Side-chain changes in a nanobody against a LytTR family protein

The target is a LytTR family DNA-binding domain-containing protein from Spirosomataceae.

Target sequence: MESYSSYSVKQATRATAASYSPTLQGTDIAIYIMGQIQWLSPDEITCLEGEGNYTYVYTCRGKRFLVSRTLKSLTEHLNDTFLRVHKSYIVNTGYIVDRIDDDRVIRLVCGKEVVVARRKIKEIAELLNLYQGRISA

Starting nanobody, numbered sequentially along the chain: QVQLVETGGGLVQPGGSLRLSCAASGFKISGYIMGWARQVPGKGLEWVSRIAGFDYAQYQDSVKGRFTISRDNAKSTVYLQMNSLKPEDTAVYYCAKIGFSGLKLIELWGQGTQVTVSS

The two are predicted to dock like this:
């Protein structure tokens, strides 16, 4: 299979700049460790994994934090680089390094592998093909 | 209004270097995926490089080791340093901001800058 891009550059140009709304900037998330607050920038986050009323937050430096907030609640801190791929997973698409198992699994730069919801596999694969092409670190 | 403007293109001999700049206005580039794509004559558009997070960079295999993407958040500018240029690097280079709304790709593109590598 030859590598090529089918993406049209003119799509964004045809949408006027006046109609493009800026996306809200991400905001830092408070992490409570041993009674102290540490602030985590969404720029460092590779993915979020929901666990009931808690969320694991994974970073590009290989750290994992448990936050006593739901996945839904944390979305207010995120910007448009984040993509919900499963009821339990939001990934930062800027940190995707591989798509494996016929697009059922996404590997992130930190080594975390996340499962794509079965109903979303085809749609997310097509979306990521438009975005990523054949680019690697 | 939001805008991306590329500069730095031109004519260069094989083996030469160019530095492309992409000035963003109307938003802060910090925290977004920014990238470079190119339109090679007679071929489709292809991604060249992207930068995200704490300057995590990705590159097309054909440019790895020769091109470097970087950004200066204070100047709202993304750069593409292109070294060891080859005739096959001849293209219009476009800067882009990439994001998502649900399962929909949202893109902002610049107008492009021509790079020509020829003797």
């Amino acid at each position: 299979m030859e590598s090529y891009s089918s993406y049209s550059v003119k799509q964004a140009t045809r949408a006027t700049a006046a109609s493009y709304s800026p996306t809200l900037q991400g905001t830092d998330i408070a992490i409570y460790i041993m009674g102290q607050i540490q602030w985590l920038s969404p720029d460092e986050i590779t993915c979020l994994e929901g666990e009931g009323n808690y969320t694991y937050v994974y970073t590009c430096r290989g750290k994992r934090f448990l936050v006593s907030r739901t996945l839904k609640s944390l979305t207010e801190h995120l910007n448009d680089t984040f993509l919900r791929v499963h009821k339990s997973y939001i990934v930062n698409t800027g940190y995707i390094v591989d798509r494996i198992d016929d697009d059922r699994v996404i590997r992130l730069v930190c080594g975390k592998e996340v499962v794509v919801a079965r109903r979303k596999i085809k749609e997310i694969a097509e979306l990521l093909n438009l975005y990523q092409g054949r680019i690697s670190a | 209004q939001v805008q991306l403007v590329e500069t730095g293109g031109g004519l260069v001999q094989p083996g030469g270097s160019l530095r492309l700049s992409c000035a963003a206005s109307g938003f802060k580039i910090s925290g977004y995926i920014m990238g470079w794509a190119r339109q090679v004559p007679g071929k489709g558009l292809e991604w060249v490089s992207r930068i995200a997070g704490f300057d995590y960079a990705q590159y097309q295999d054909s440019v790895k080791g020769r091109f470097t993407i970087s950004r200066d958040n204070a100047k709202s500018t993304v750069y593409l340093q292109m070294n060891s240029l080859k005739p096959e690097d001849t293209a219009v280079y476009y800067c882009a901001k990439i994001g998502f709304s649900g399962l929909k790709l949202i893109e902002l593109w610049g107008q492009g800058t021509q790079v020509t590598v020829s003797s």

All structures and binding effects here are computed rather than measured, so they may be mistaken.

The first trial is G53I, in the nanobody's CDR2. The mutant should bind the target far less avidly than the starting design. G53 only grazes the target's D43 and Y95, and with isoleucine there the complex cannot be modelled reliably. The loop may need glycine's small size or backbone freedom, and G53 stays.

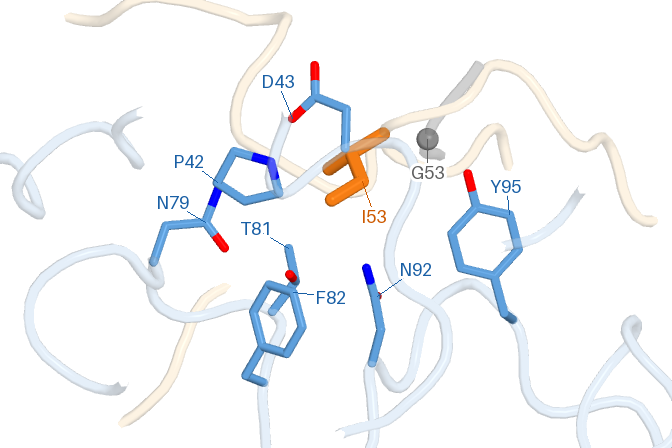
G53I overlaid on the starting pose, with the old residue in gray, the new one in orange and target residues, including D43, N79 and Y95, in blue. These views use one predicted model apiece and draw its polar contacts as dashes; the text follows the consensus of the predictions, so the two can differ.

K28D, in CDR1, is probably a neutral change. Lysine and aspartate both hydrogen bond to the target's Q25 through their backbone, which may be why reversing the charge matters so little. The nearby nanobody residue S30 loses its hydrogen bond to the target's D43 at no apparent cost. K28 is retained.

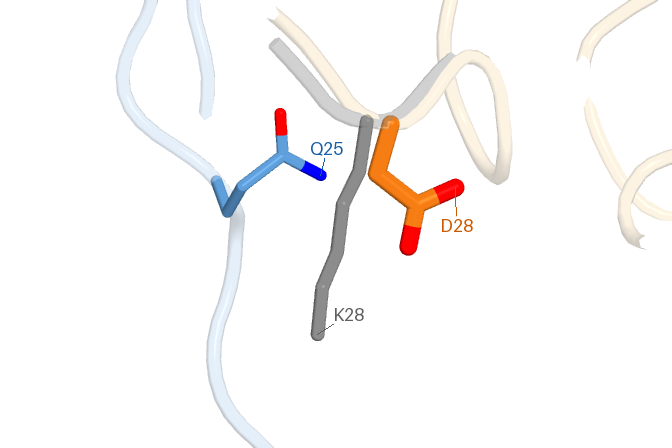
K28D beside the target's Q25.

The bottom line on L103S, in CDR3, is poorer predicted binding. Leucine rests against E123, I124 and L127 on a target helix. Serine hydrogen bonds to E123 but reaches neither hydrophobic residue, suggesting that a polar bond cannot replace the lost packing. The design keeps L103.

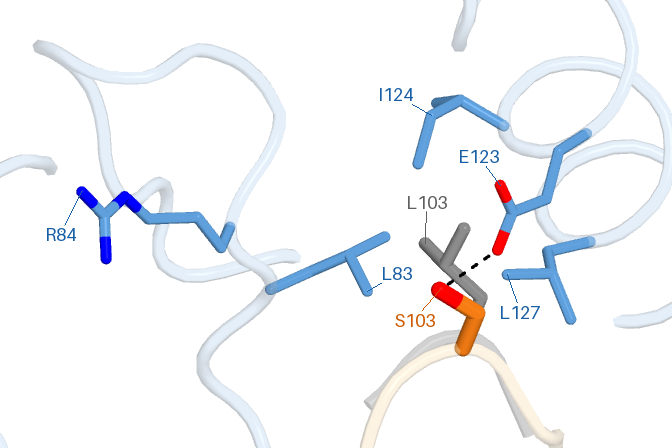
L103S with the target's E123, I124 and L127.

Also in CDR3, K97L lowers predicted binding. Lysine forms a salt bridge with the target's D80 and a hydrogen bond with its Y20, while leucine merely leans on Y20. Losing those polar links is the likely cost, despite new contacts elsewhere with the target's P22. The mutation is dropped.

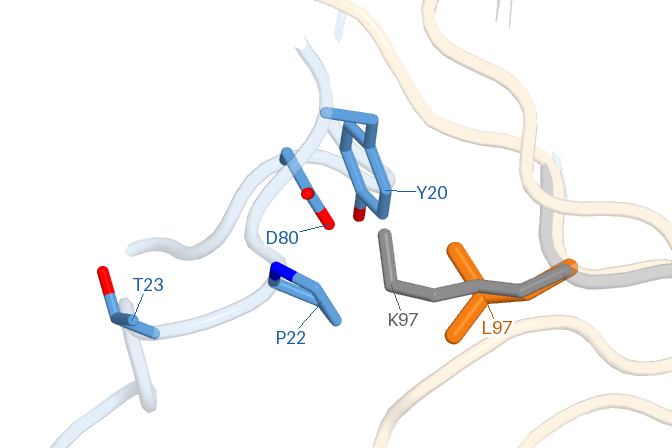
K97L near the target's Y20, P22 and D80.

For I33H, in CDR1, expected binding is lower. Isoleucine fits against the target's T81, T93 and G94. Histidine keeps T81 but trades the other two for Y131, to which it hydrogen bonds, and the nanobody's contacts with the target's S136 disappear. A branched hydrophobic side chain seems the better fit, and I33 remains.

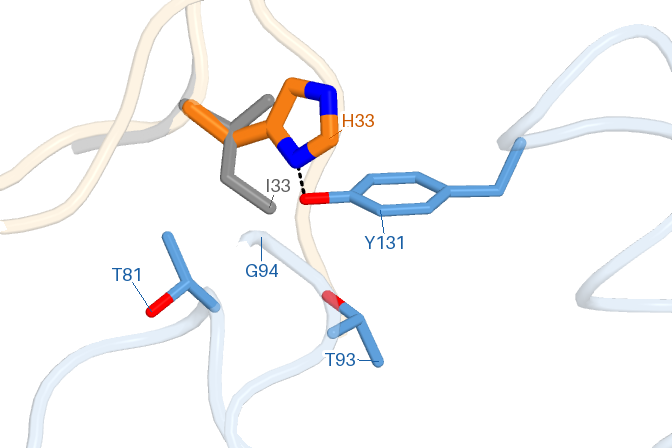
I33H among the target's T81, T93, G94 and Y131.

The S30K mutant, changed in CDR1, should bind far more avidly than the starting design. Serine's hydrogen bond to the target's D43 becomes a salt bridge. Pairing a long, positive side chain with this acidic helix residue plausibly explains the gain, which comes even though contacts with the target's S136 are lost. S30K becomes the best design so far.

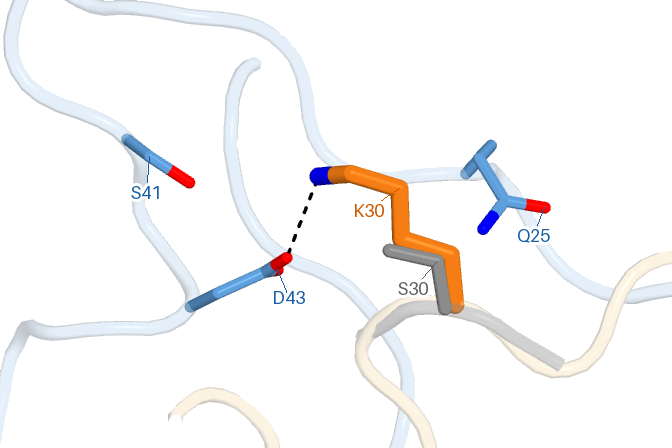
S30K with the target's Q25, S41 and D43.

K30N, at the same position, probably makes a much worse binder than the best design so far. Asparagine is shorter and uncharged, and only brushes the target's Q25, D43 and N79. With serine and asparagine both well behind lysine, the salt bridge looks like the deciding feature. K30 is kept.

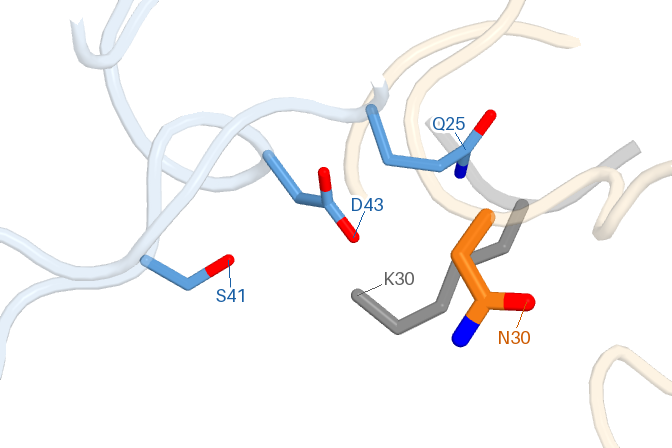
K30N with the target's Q25, S41 and D43.

The verdict on Y32L, in CDR1, is improved predicted binding. Tyrosine hydrogen bonds to the target's T23 and lies against Q25, N79 and D80, whereas leucine touches only N79. The nanobody shifts, however, bringing its K28 against the target's Q25 and its W47 and R50 against the target's I135. The smaller side chain may let the whole interface settle better. S30K+Y32L is now the best design so far.

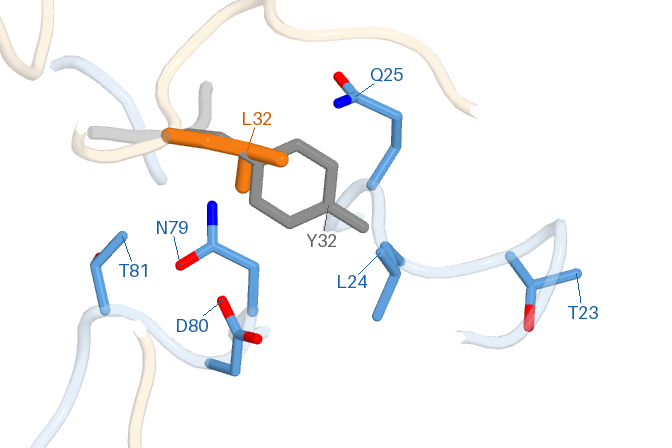
Y32L near the target's T23, Q25, N79 and D80.

On that background, E107M in CDR3 lowers modelled binding. Glutamate's backbone hydrogen bond to the target's Y20 is lost, and methionine sits against the target's A12 instead. Other contacts are gained elsewhere, so the cause of the decline is unclear. E107 stays.

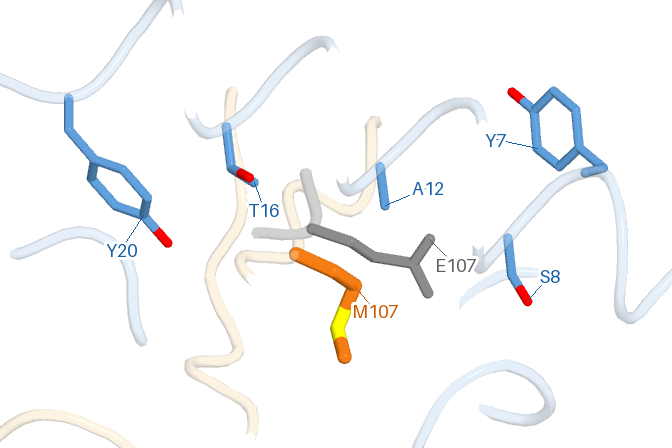
E107M with the target's Y7, A12 and Y20.

For F54V, in CDR2, predicted binding is higher. Valine preserves phenylalanine's packing against the target's D43 and E44 and its backbone hydrogen bond to Y95, and adds a bond between its own backbone and that of D43. A compact side chain may let the two main chains approach more closely. The best design so far becomes S30K+Y32L+F54V.

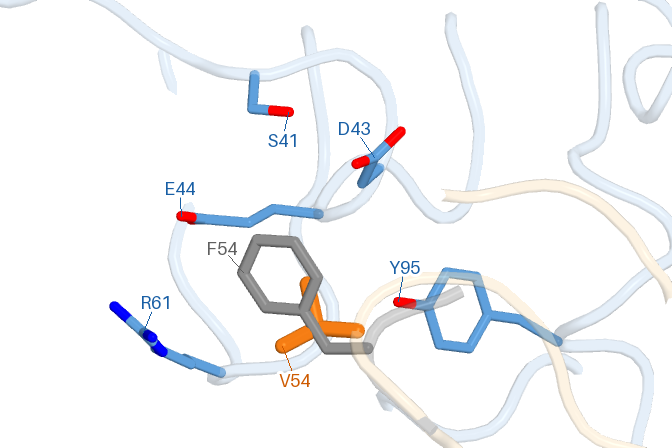
F54V beside the target's D43, E44 and Y95.

The R50N mutant, altered in CDR2, should bind about as well as the best design so far. Arginine hydrogen bonds to the backbone of the target's Y131 and Q132 and lies along both and I135, while asparagine hardly reaches Y131. The contacts do not explain why so much can go with so little effect. R50 is left in place.

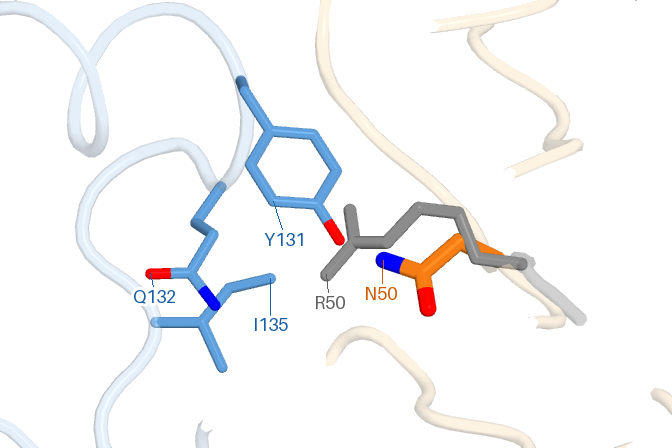
R50N with the target's Y131, Q132 and I135.

G99N, in CDR3, probably gives a worse binder. Glycine makes only glancing contact with the target's D80. Asparagine presses against D80 and hydrogen bonds to it, but the salt bridge from the nanobody's K97 disappears. The new bond seems to displace a more valuable one, and the mutation is set aside.

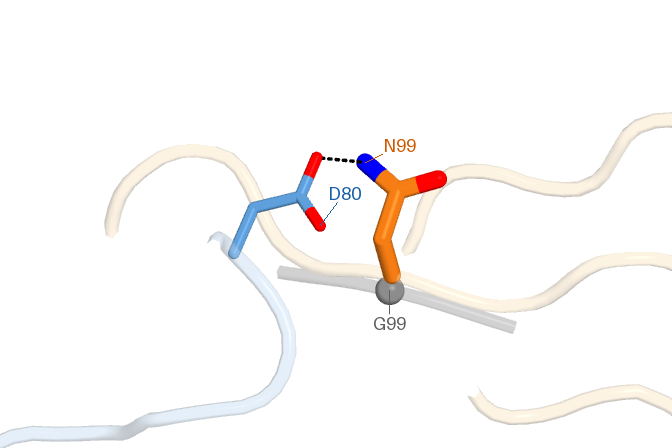
G99N beside the target's D80.

The bottom line on E107L is that predicted binding is essentially unaffected. In the best design so far, this CDR3 glutamate touches and hydrogen bonds to the target's Y7. Leucine meets the target's A12 instead, as methionine did in an earlier background, so that contact cannot explain their different outcomes. E107 is retained.

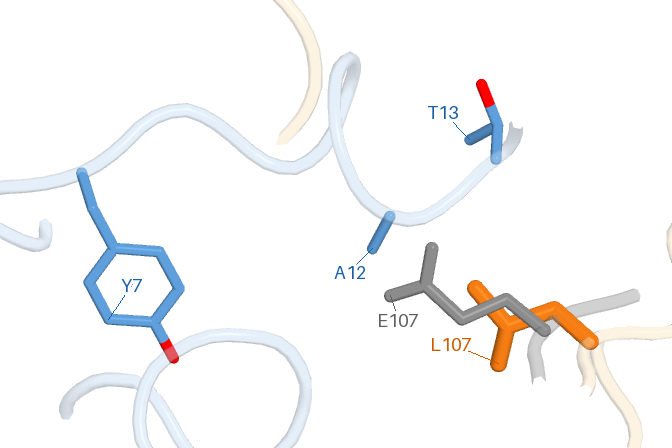
E107L near the target's Y7, A12 and T13.

In CDR2, Q58F keeps computed binding steady. Glutamine hydrogen bonds to the backbone of the target's I96 and lies along its last residues, I135, S136 and A137. Phenylalanine contacts the target's V97 and I135, perhaps offsetting the lost bond with hydrophobic packing. It is not carried forward.

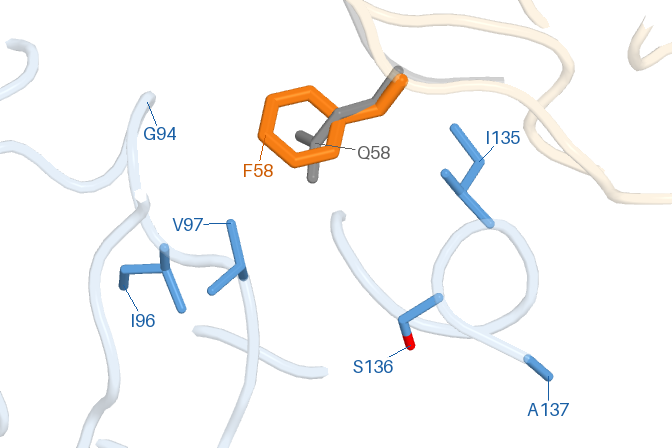
Q58F with the target's I96, V97 and I135.

For V54N, in CDR2, binding is expected to be lower. Asparagine keeps the backbone hydrogen bond to the target's Y95 but leaves D43 and E44 for C60, giving up the backbone bond to D43. Taken with phenylalanine, this suggests that the site prefers a side chain that is both small and nonpolar. V54 stays.

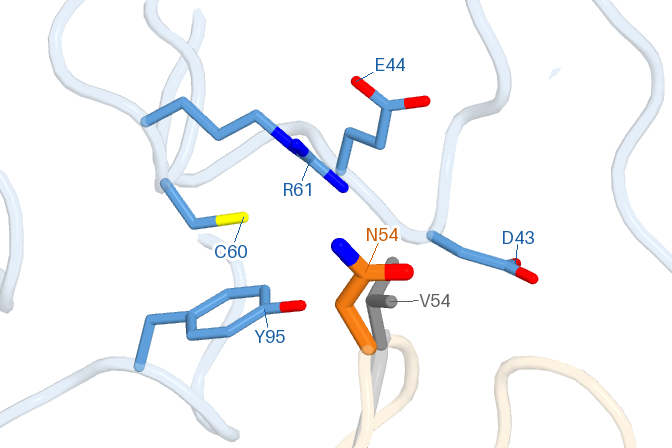
V54N among the target's D43, E44, C60 and Y95.

The Q58H mutant should bind much as the best design so far does. Histidine gives up glutamine's hydrogen bond to the target's I96 and holds no lasting contact with the target. Since phenylalanine is also tolerated, this CDR2 side chain probably contributes little. Q58 is kept.

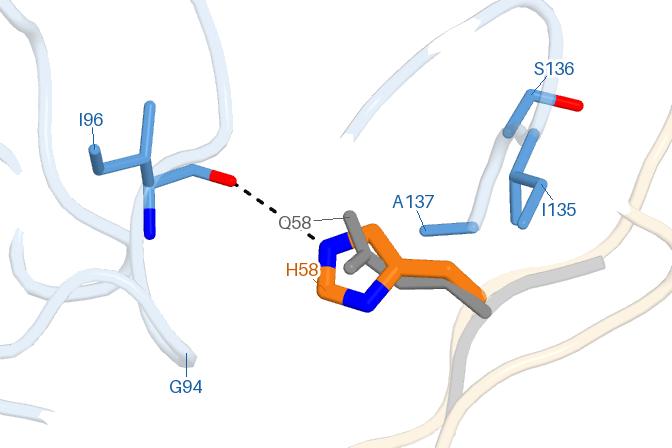
Q58H with the target's I96, I135, S136 and A137.

The best design overall is S30K+Y32L+F54V, which has a confidently modelled interface and is predicted to bind far better than the starting nanobody.

Final sequence: QVQLVETGGGLVQPGGSLRLSCAASGFKIKGLIMGWARQVPGKGLEWVSRIAGVDYAQYQDSVKGRFTISRDNAKSTVYLQMNSLKPEDTAVYYCAKIGFSGLKLIELWGQGTQVTVSS

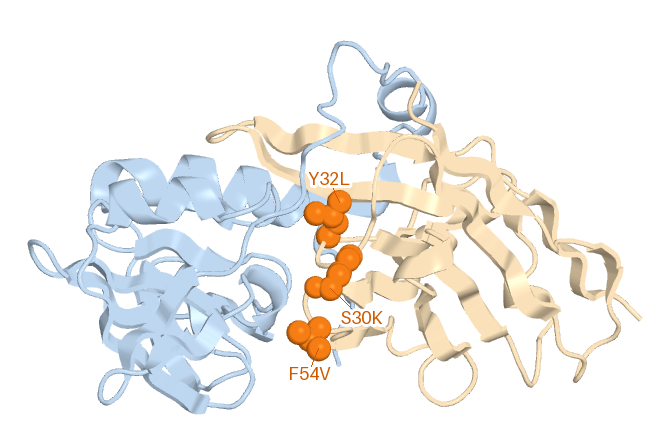
The final complex, with the target in pale blue, the nanobody in pale orange and its K30, L32 and V54 side chains as orange spheres.

Against this target, the predictions favor a nanobody with lysines at positions 30 and 97, forming salt bridges to the target's D43 and D80. Around them, they favor aliphatic side chains: leucine at 32 beside the target's N79, isoleucine at 33 against its T81, T93 and G94, valine at 54 by its D43 and E44, and leucine at 103 on the helix carrying its I124.

They disfavor polar replacements at nanobody positions 33, 54 and 103, the loss of either lysine, and the larger residues tried in place of G53 and G99. Positions 28, 50 and 58 tolerate the substitutions tested, while 107 accepts leucine but fares worse with methionine. A new hydrogen bond is no assurance of better predicted binding, particularly when it costs a salt bridge or hydrophobic packing.